# Shaping a nanobody against a DUF424 family protein

A lone histidine sat among isoleucines and aromatic rings on the surface of the target, a DUF424 family protein from Candidatus Diapherotrites. The binder was a 122-residue nanobody. All structures and binding outcomes here were computed, not measured.

Target sequence: MLYCKMHNLQNTFILACCDKELIGKTLKDDQREVFIDENFYKGKLIDEPKLAGLLKEAESINLFGKKSVGVAIEKGFISATDIITIDGIEHAIIMKV

Starting binder: QVQLVESGGGSVQPGGSLRLSCVVSGYYSSLQTMGWFRQVPGKGLEWVSGIYRLNNLRYYADSVKGRFTISQDNAKNTVYLQMNSLKPEDTAMYYCAAARRPGHDFTNMDYWGKGTQVTVSS

Backbone model:
């Protein structure tokens, strides 16, 4: 299960999605730090097939976690080179061109 | 049009602190990536720190980790660089830069400020 929230910033649709268990966690390694903020990520609780549908509509994609990132890889929206790992957790940020 | 204006530079002794500000005029909400760069006279441009604004993911070069902190205040259209434990090697012109595109590194920035000088000497 995944949290997923669509944002509209000046007519750009941004899909923010994270694995359910990540909400409220702080991830930090030697060079990076992020808080998984519910205001940005905690929208509707959805499953992986639903996320695959939403990825088609978004112009920018922001994904945290193995499940969320895995859907985007499987459906061809990103490749392994678009992924970084922060504190053992996968993260991808893409703007569709 | 987007304009970036840095401020907060100055002269300090080693071990001192400064806070740089980068105020954005124009379409701040369209900028996804911002960063700080610095240049020592006679040397190339060096990336210092960056932020992906939408999820507040923060990045630091090895030379500044633990000493510098990047932050943002979206109500003021401003990105900050808090610089602590300053060293003479930190002496440089500091530039704010921004891009509309996301990225995990800070190449190909779209907009640049004119810079603010930081001088660390006794």
């Amino acid at each position: 299960m995944l949290y997923c929230k669509m944002h509209n910033l000046q007519n750009t649709f941004i899909l923010a999605c994270c694995d359910k268990e990540l909400i409220g966690k702080t991830l930090k390694d030697d060079q990076r730090e992020v808080f998984i903020d519910e205001n940005f990520y905690k929208g509707k609780l959805i499953d992986e097939p639903k996320l695959a549908g939403l990825l088609k509509e978004a112009e920018s994609i922001n994904l945290f976690g193995k499940k969320s990132v895995g859907v985007a890889i499987e459906k061809g929206f990103i490749s392994a080179t678009d992924i970084i790992t922060i504190d053992g957790i996968e993260h991808a940020i893409i703007m569709k061109v | 049009q987007v304009q970036l204006v840095e401020s907060g530079g100055g002269s300090v002794q080693p071990g001192g602190s400064l806070r740089l500000s980068c105020v954005v005029s124009g379409y701040y909400s369209s900028l996804q990536t911002m960063g700080w760069f610095r240049q020592v006279p006679g040397k190339g441009l060096e990336w210092v720190s960056g932020i992906y604004r939408l999820n507040n993911l923060r990045y630091y070069a090895d030379s500044v980790k633990g000493r510098f902190t990047i932050s943002q205040d979206n109500a003021k259209n401003t990105v900050y660089l808090q610089m602590n434990s300053l060293k003479p090697e930190d002496t440089a012109m500091y530039y704010c830069a921004a891009a509309r595109r996301p990225g995990h590194d800070f190449t190909n920035m779209d907009y640049w400020g004119k810079g603010t000088q930081v001088t660390v000497s006794s």

Numbering runs sequentially along each chain, without an antibody scheme. That histidine, target H91, initially formed a hydrogen bond with N55 in the binder's CDR2. Nearby, binder L54 and L57 covered hydrophobic side chains, while CDR3 lay over target I84, I93 and M95. Each candidate was built from the baseline, the best design so far, and compared with it.

## P102E

In the P102E variant, the binder's predicted hold on the target was weaker. The CDR3 proline had rested against target I93, I94 and M95, whereas glutamate kept only I93. In this background, the carboxylate apparently found no polar partner to repay the lost packing.

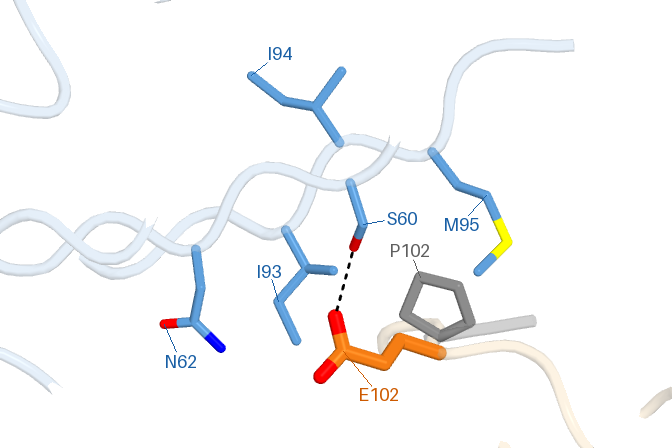
P102E near target I93, I94 and M95, with the old side chain gray, the new one orange and target residues blue. In every panel, a dashed line is a polar contact in that particular model; only those that persist from model to model count as bonds in the text.

## L57W/Y59L

Compared with the baseline, the binder carrying L57W/Y59L showed a large loss of predicted affinity. In CDR2, L57 had nestled against target V34 and I86, and Y59 against target R32. The candidate could not be placed reliably. Tryptophan may have been too bulky, though neither mutation was tested alone.

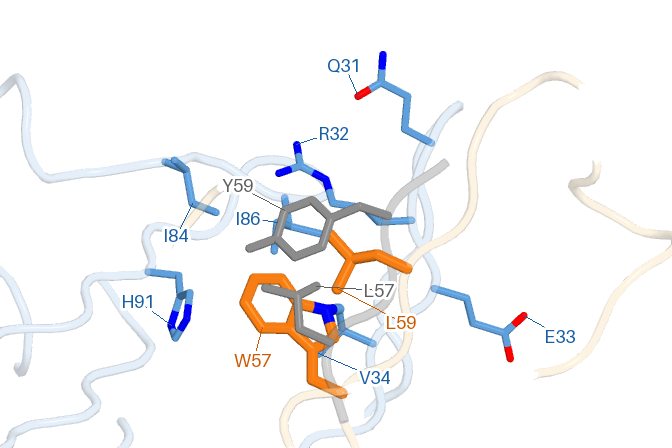
L57W/Y59L beside target R32, V34 and I86.

## Y52F/L57H

Judged against the baseline, Y52F/L57H conferred greatly diminished binding in the model. Binder Y52, which had contacted target I93, lost its hydroxyl, and a polar ring replaced the leucine facing target V34 and I86. No dependable complex emerged, so a poor fit of histidine to that greasy patch remained an inference.

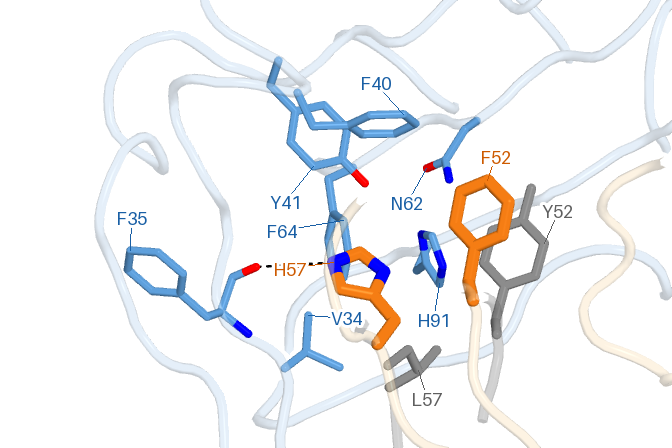
Y52F/L57H with target V34, F64 and H91.

## N56S/R58Y

With N56S/R58Y, the modelled hold on the target weakened. Binder position 56 only grazed target E33 and V34 in either form. Tyrosine at 58 preserved the backbone hydrogen bond to target E33 but lacked arginine's salt bridge. Removing positive charge beside that glutamate was a plausible cost, although N56S could have contributed.

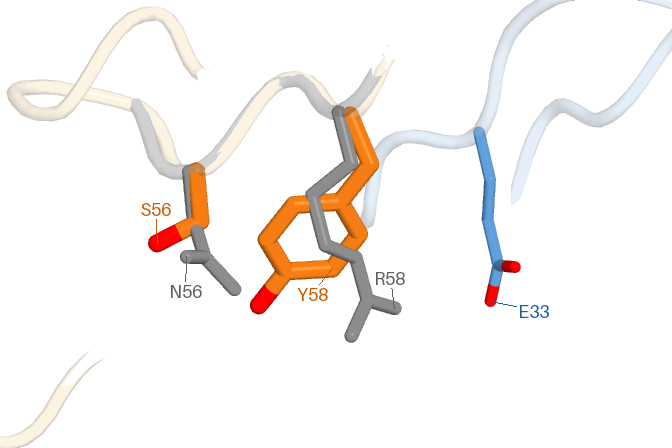
N56S/R58Y next to target E33.

## R101L/P102I

Relative to the baseline, R101L/P102I showed a loss of computed affinity. Binder R101 had brushed target M95 and V97, and leucine brushed only V97. Isoleucine at 102 retained target I93 and M95 but lost I94. Extra hydrophobic bulk in CDR3 thus brought no new packing.

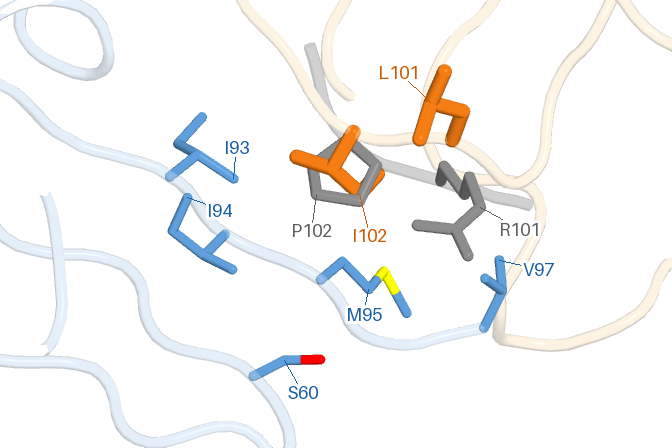
R101L/P102I near target I93, I94, M95 and V97.

## R58Q/P102G

R58Q/P102G was predicted to bind less well than the baseline. Neutral glutamine kept the backbone bond to target E33 without the salt bridge, and glycine scarcely reached target I93 and M95. Binder H104 gained contact with target H91, apparently too little to offset the lost charge, the lost proline packing, or both.

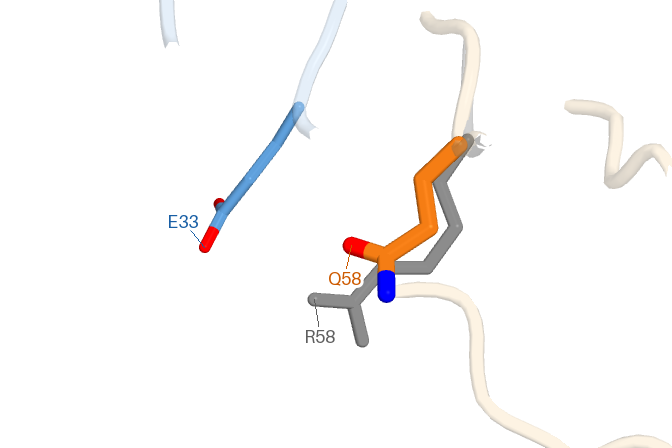
R58Q beside target E33.

## Q32L

In the Q32L variant, the predicted hold was essentially unchanged. This CDR1 glutamine had only skimmed target S60 and M95, and leucine skimmed M95 alone, suggesting a peripheral position. The starting design remained the baseline.

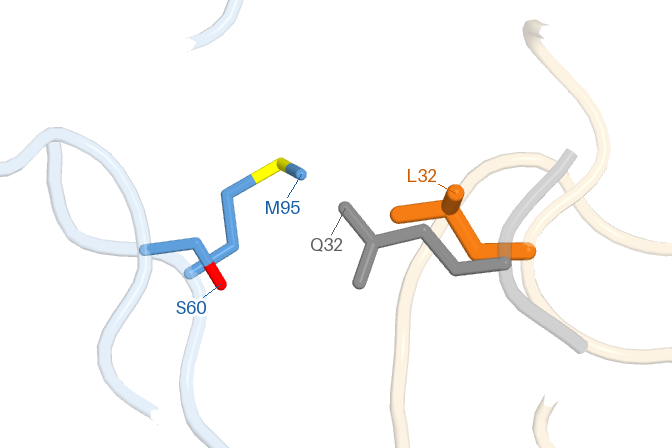
Q32L with target S60 and M95.

## Q32L/Y52E

Compared with the baseline, the binder carrying Q32L/Y52E showed a gain in predicted affinity. Binder L32 made no lasting contact, but E52 kept tyrosine's packing against target I93 and added a hydrogen bond to target H91. Binder N55 gave up its own bond to that histidine, while binder L57 and Y59 settled against target H91 and I84, respectively.

Since Q32L alone had been neutral, Y52E probably supplied the gain. Glutamate can lay its methylene groups against an isoleucine while its carboxylate accepts a hydrogen bond from histidine. Both mutations were carried forward.

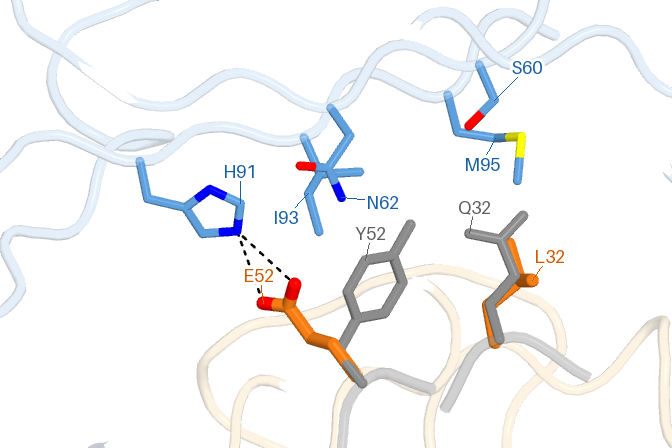
Q32L/Y52E among target S60, H91, I93 and M95.

## N55G

Judged against the new baseline, N55G sharply diminished computed binding. The CDR2 asparagine had leaned on target F40 and Y41 and hydrogen-bonded to Y41. With glycine, the binder had no trustworthy placement. Deleting the side chain probably removed an anchor and may have loosened the loop.

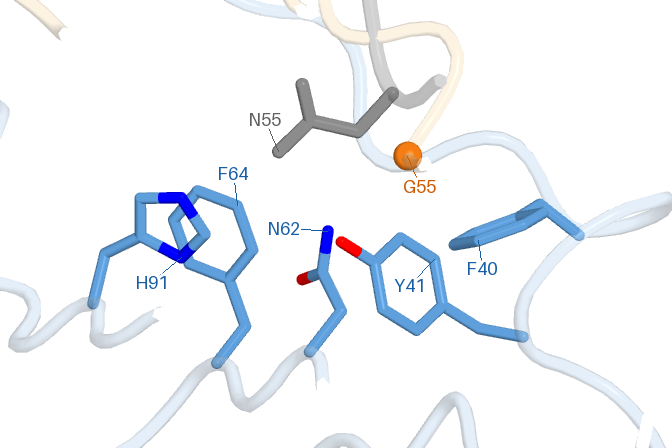
N55G near target F40, Y41 and H91.

## N55F/L57Y

In the N55F/L57Y variant, the expected hold was far weaker. Aromatic rings replaced the asparagine beside target F40 and Y41 and the leucine against target V34, I86 and H91. The complex became uncertain. Crowding was a reasonable explanation, but the two mutations' effects could not be separated.

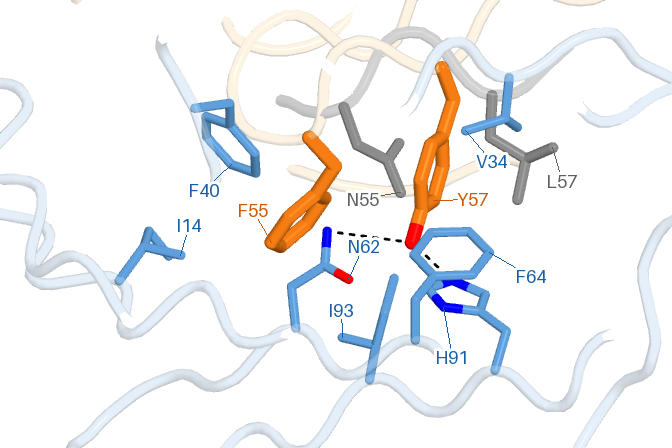
N55F/L57Y beside target V34, F40 and H91.

## Y59I/H104G

Relative to the baseline, Y59I/H104G showed a large loss of modelled affinity. Isoleucine at 59 still met target R32 but no longer I84. Binder H104 had covered target I84 and I93, whereas glycine made no persistent contact, and binder L57 also lost target H91. Uncovering target I84 from two sides may have been especially costly.

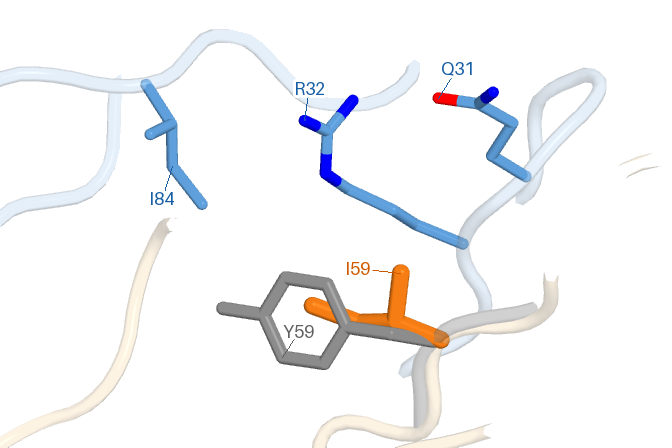
Y59I with target Q31, R32 and I84.

## H104R

Against the baseline, H104R conferred diminished predicted binding. Arginine kept target I84 but lost I93. Across the interface, binder L54 lost target L9, and binder N55 switched its hydrogen bond from target Y41 to H91. A compact ring seemed to suit this hydrophobic surface better than a long, charged chain.

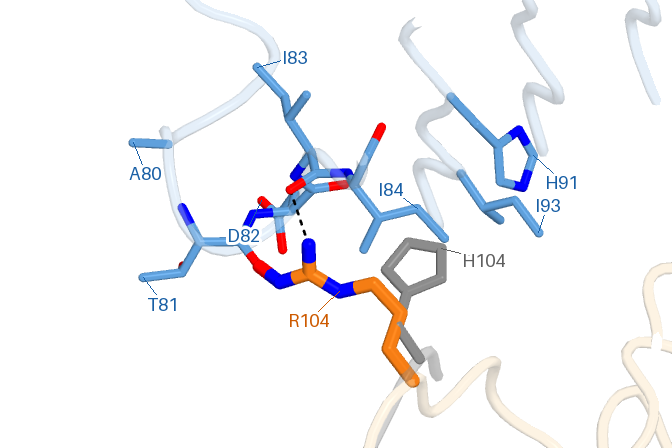
H104R near target D82, I84 and I93.

## S29Q/P102E

In the S29Q/P102E variant, the predicted hold was stronger, and both mutations joined the baseline. In CDR1, serine's hydrogen bond to target Q10 gave way to a glancing contact. Glutamate at 102 lost proline's packing against target M95, kept I93, and formed hydrogen bonds to target S60 and N62.

P102E had been unfavorable in the starting design, where those bonds were absent. The intervening Q32L/Y52E, or the accompanying S29Q, may have let the carboxylate reach its partners, but no candidate isolated the cause.

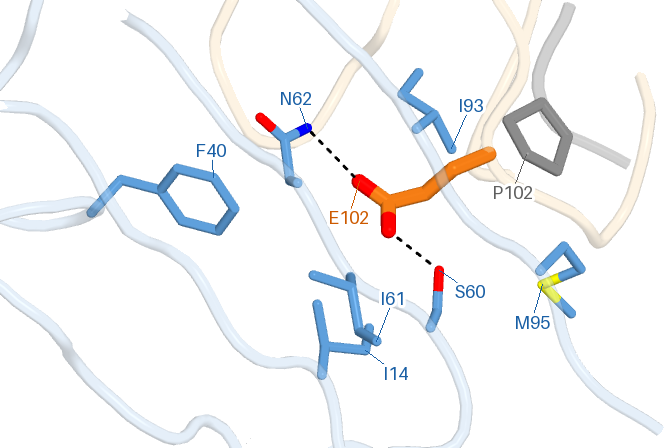
P102E beside target S60, N62, I93 and M95.

## G103S

Compared with the baseline, G103S showed no appreciable change in computed affinity. Glycine and serine both lay at the edge of target I93. Binder Y27 gained contact with target Q10 without evident benefit, and the mutation was not kept.

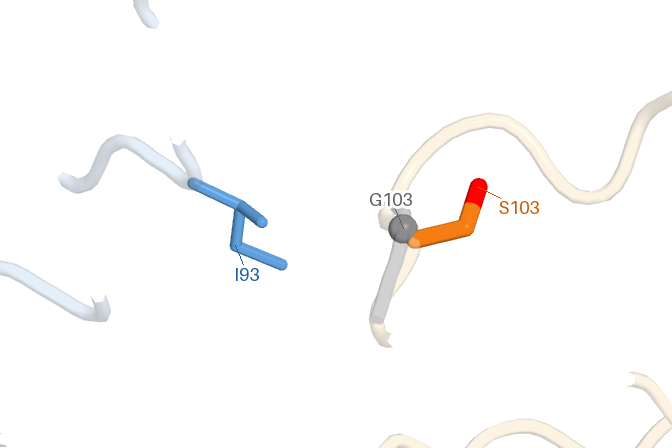
G103S next to target I93.

## R58K

Judged against the baseline, R58K left predicted binding about the same, and arginine stayed. Lysine retained the backbone bond to target E33 but not the salt bridge. That bridge therefore seemed dispensable, although the poorer candidates with neutral residues here left open a role for positive charge.

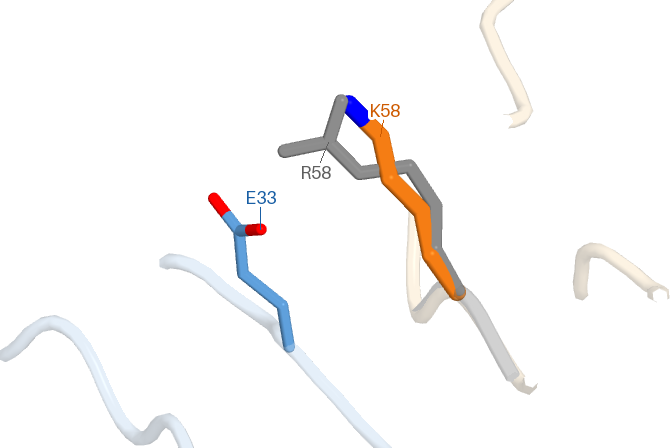
R58K with target E33.

## A99L

With A99L, the modelled hold on the target strengthened, and the mutation was kept. Neither alanine nor leucine at this CDR3 position touched the target steadily, so direct contacts did not explain the gain. Binder H104 picked up packing against target I93, a contact also seen in earlier designs, perhaps because leucine supported the loop.

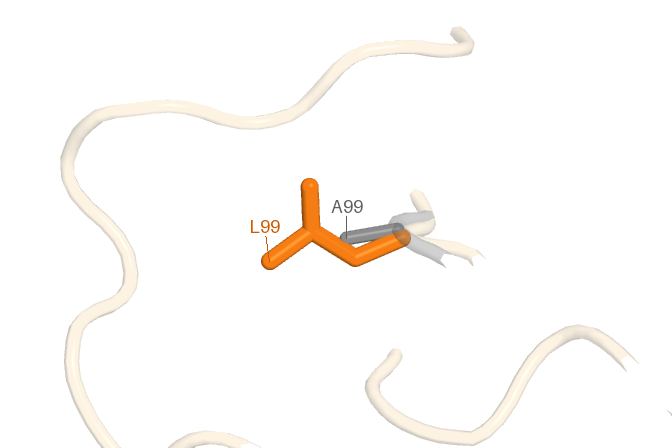
A99L, with no target residue close enough to be drawn.

## What the target wanted from a binder

The best design carried S29Q/Q32L/Y52E/A99L/P102E. It was predicted to bind far better than the start, with a confidently modelled interface.

Final binder: QVQLVESGGGSVQPGGSLRLSCVVSGYYQSLLTMGWFRQVPGKGLEWVSGIERLNNLRYYADSVKGRFTISQDNAKNTVYLQMNSLKPEDTAMYYCAALRREGHDFTNMDYWGKGTQVTVSS

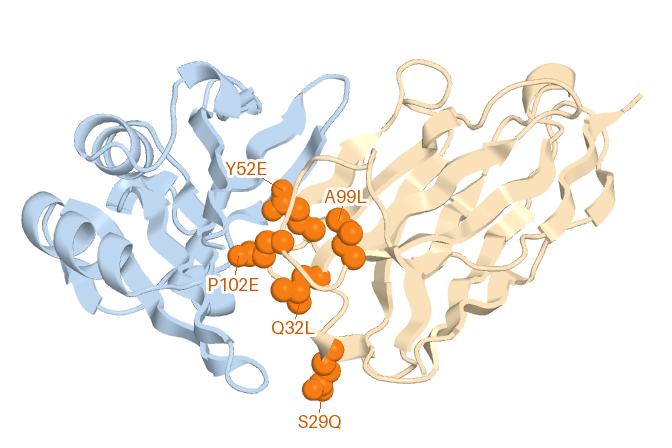
The whole final complex, with the target pale blue, the binder pale orange and side chains that differ from the start as orange spheres.

The predictions favored an interface centered on CDR2. Binder position 52 suited a glutamate bonded to target H91, position 55 a small amide against target F40 and Y41, and position 57 a leucine among target V34, F64, I86 and H91. Binder L54 covered target I14 and F40, and the ring of binder Y59 spanned target R32 and I84. Along the edge, binder R58 and Y60 made backbone bonds to target E33 and Q31, with lysine also tolerated at 58, and framework K65 paired with target D30.

In CDR3, the predictions favored histidine at 104 over target I84 and I93, leucine at 99, and glutamate at 102 when it could reach target S60 and N62. They disfavored glycine at binder position 55 and arginine at 104. On the less direct evidence of paired mutations, they also argued against rings at 55 or 57, neutral residues at 58, aliphatic replacements at 59, and glycine at 102 or 104.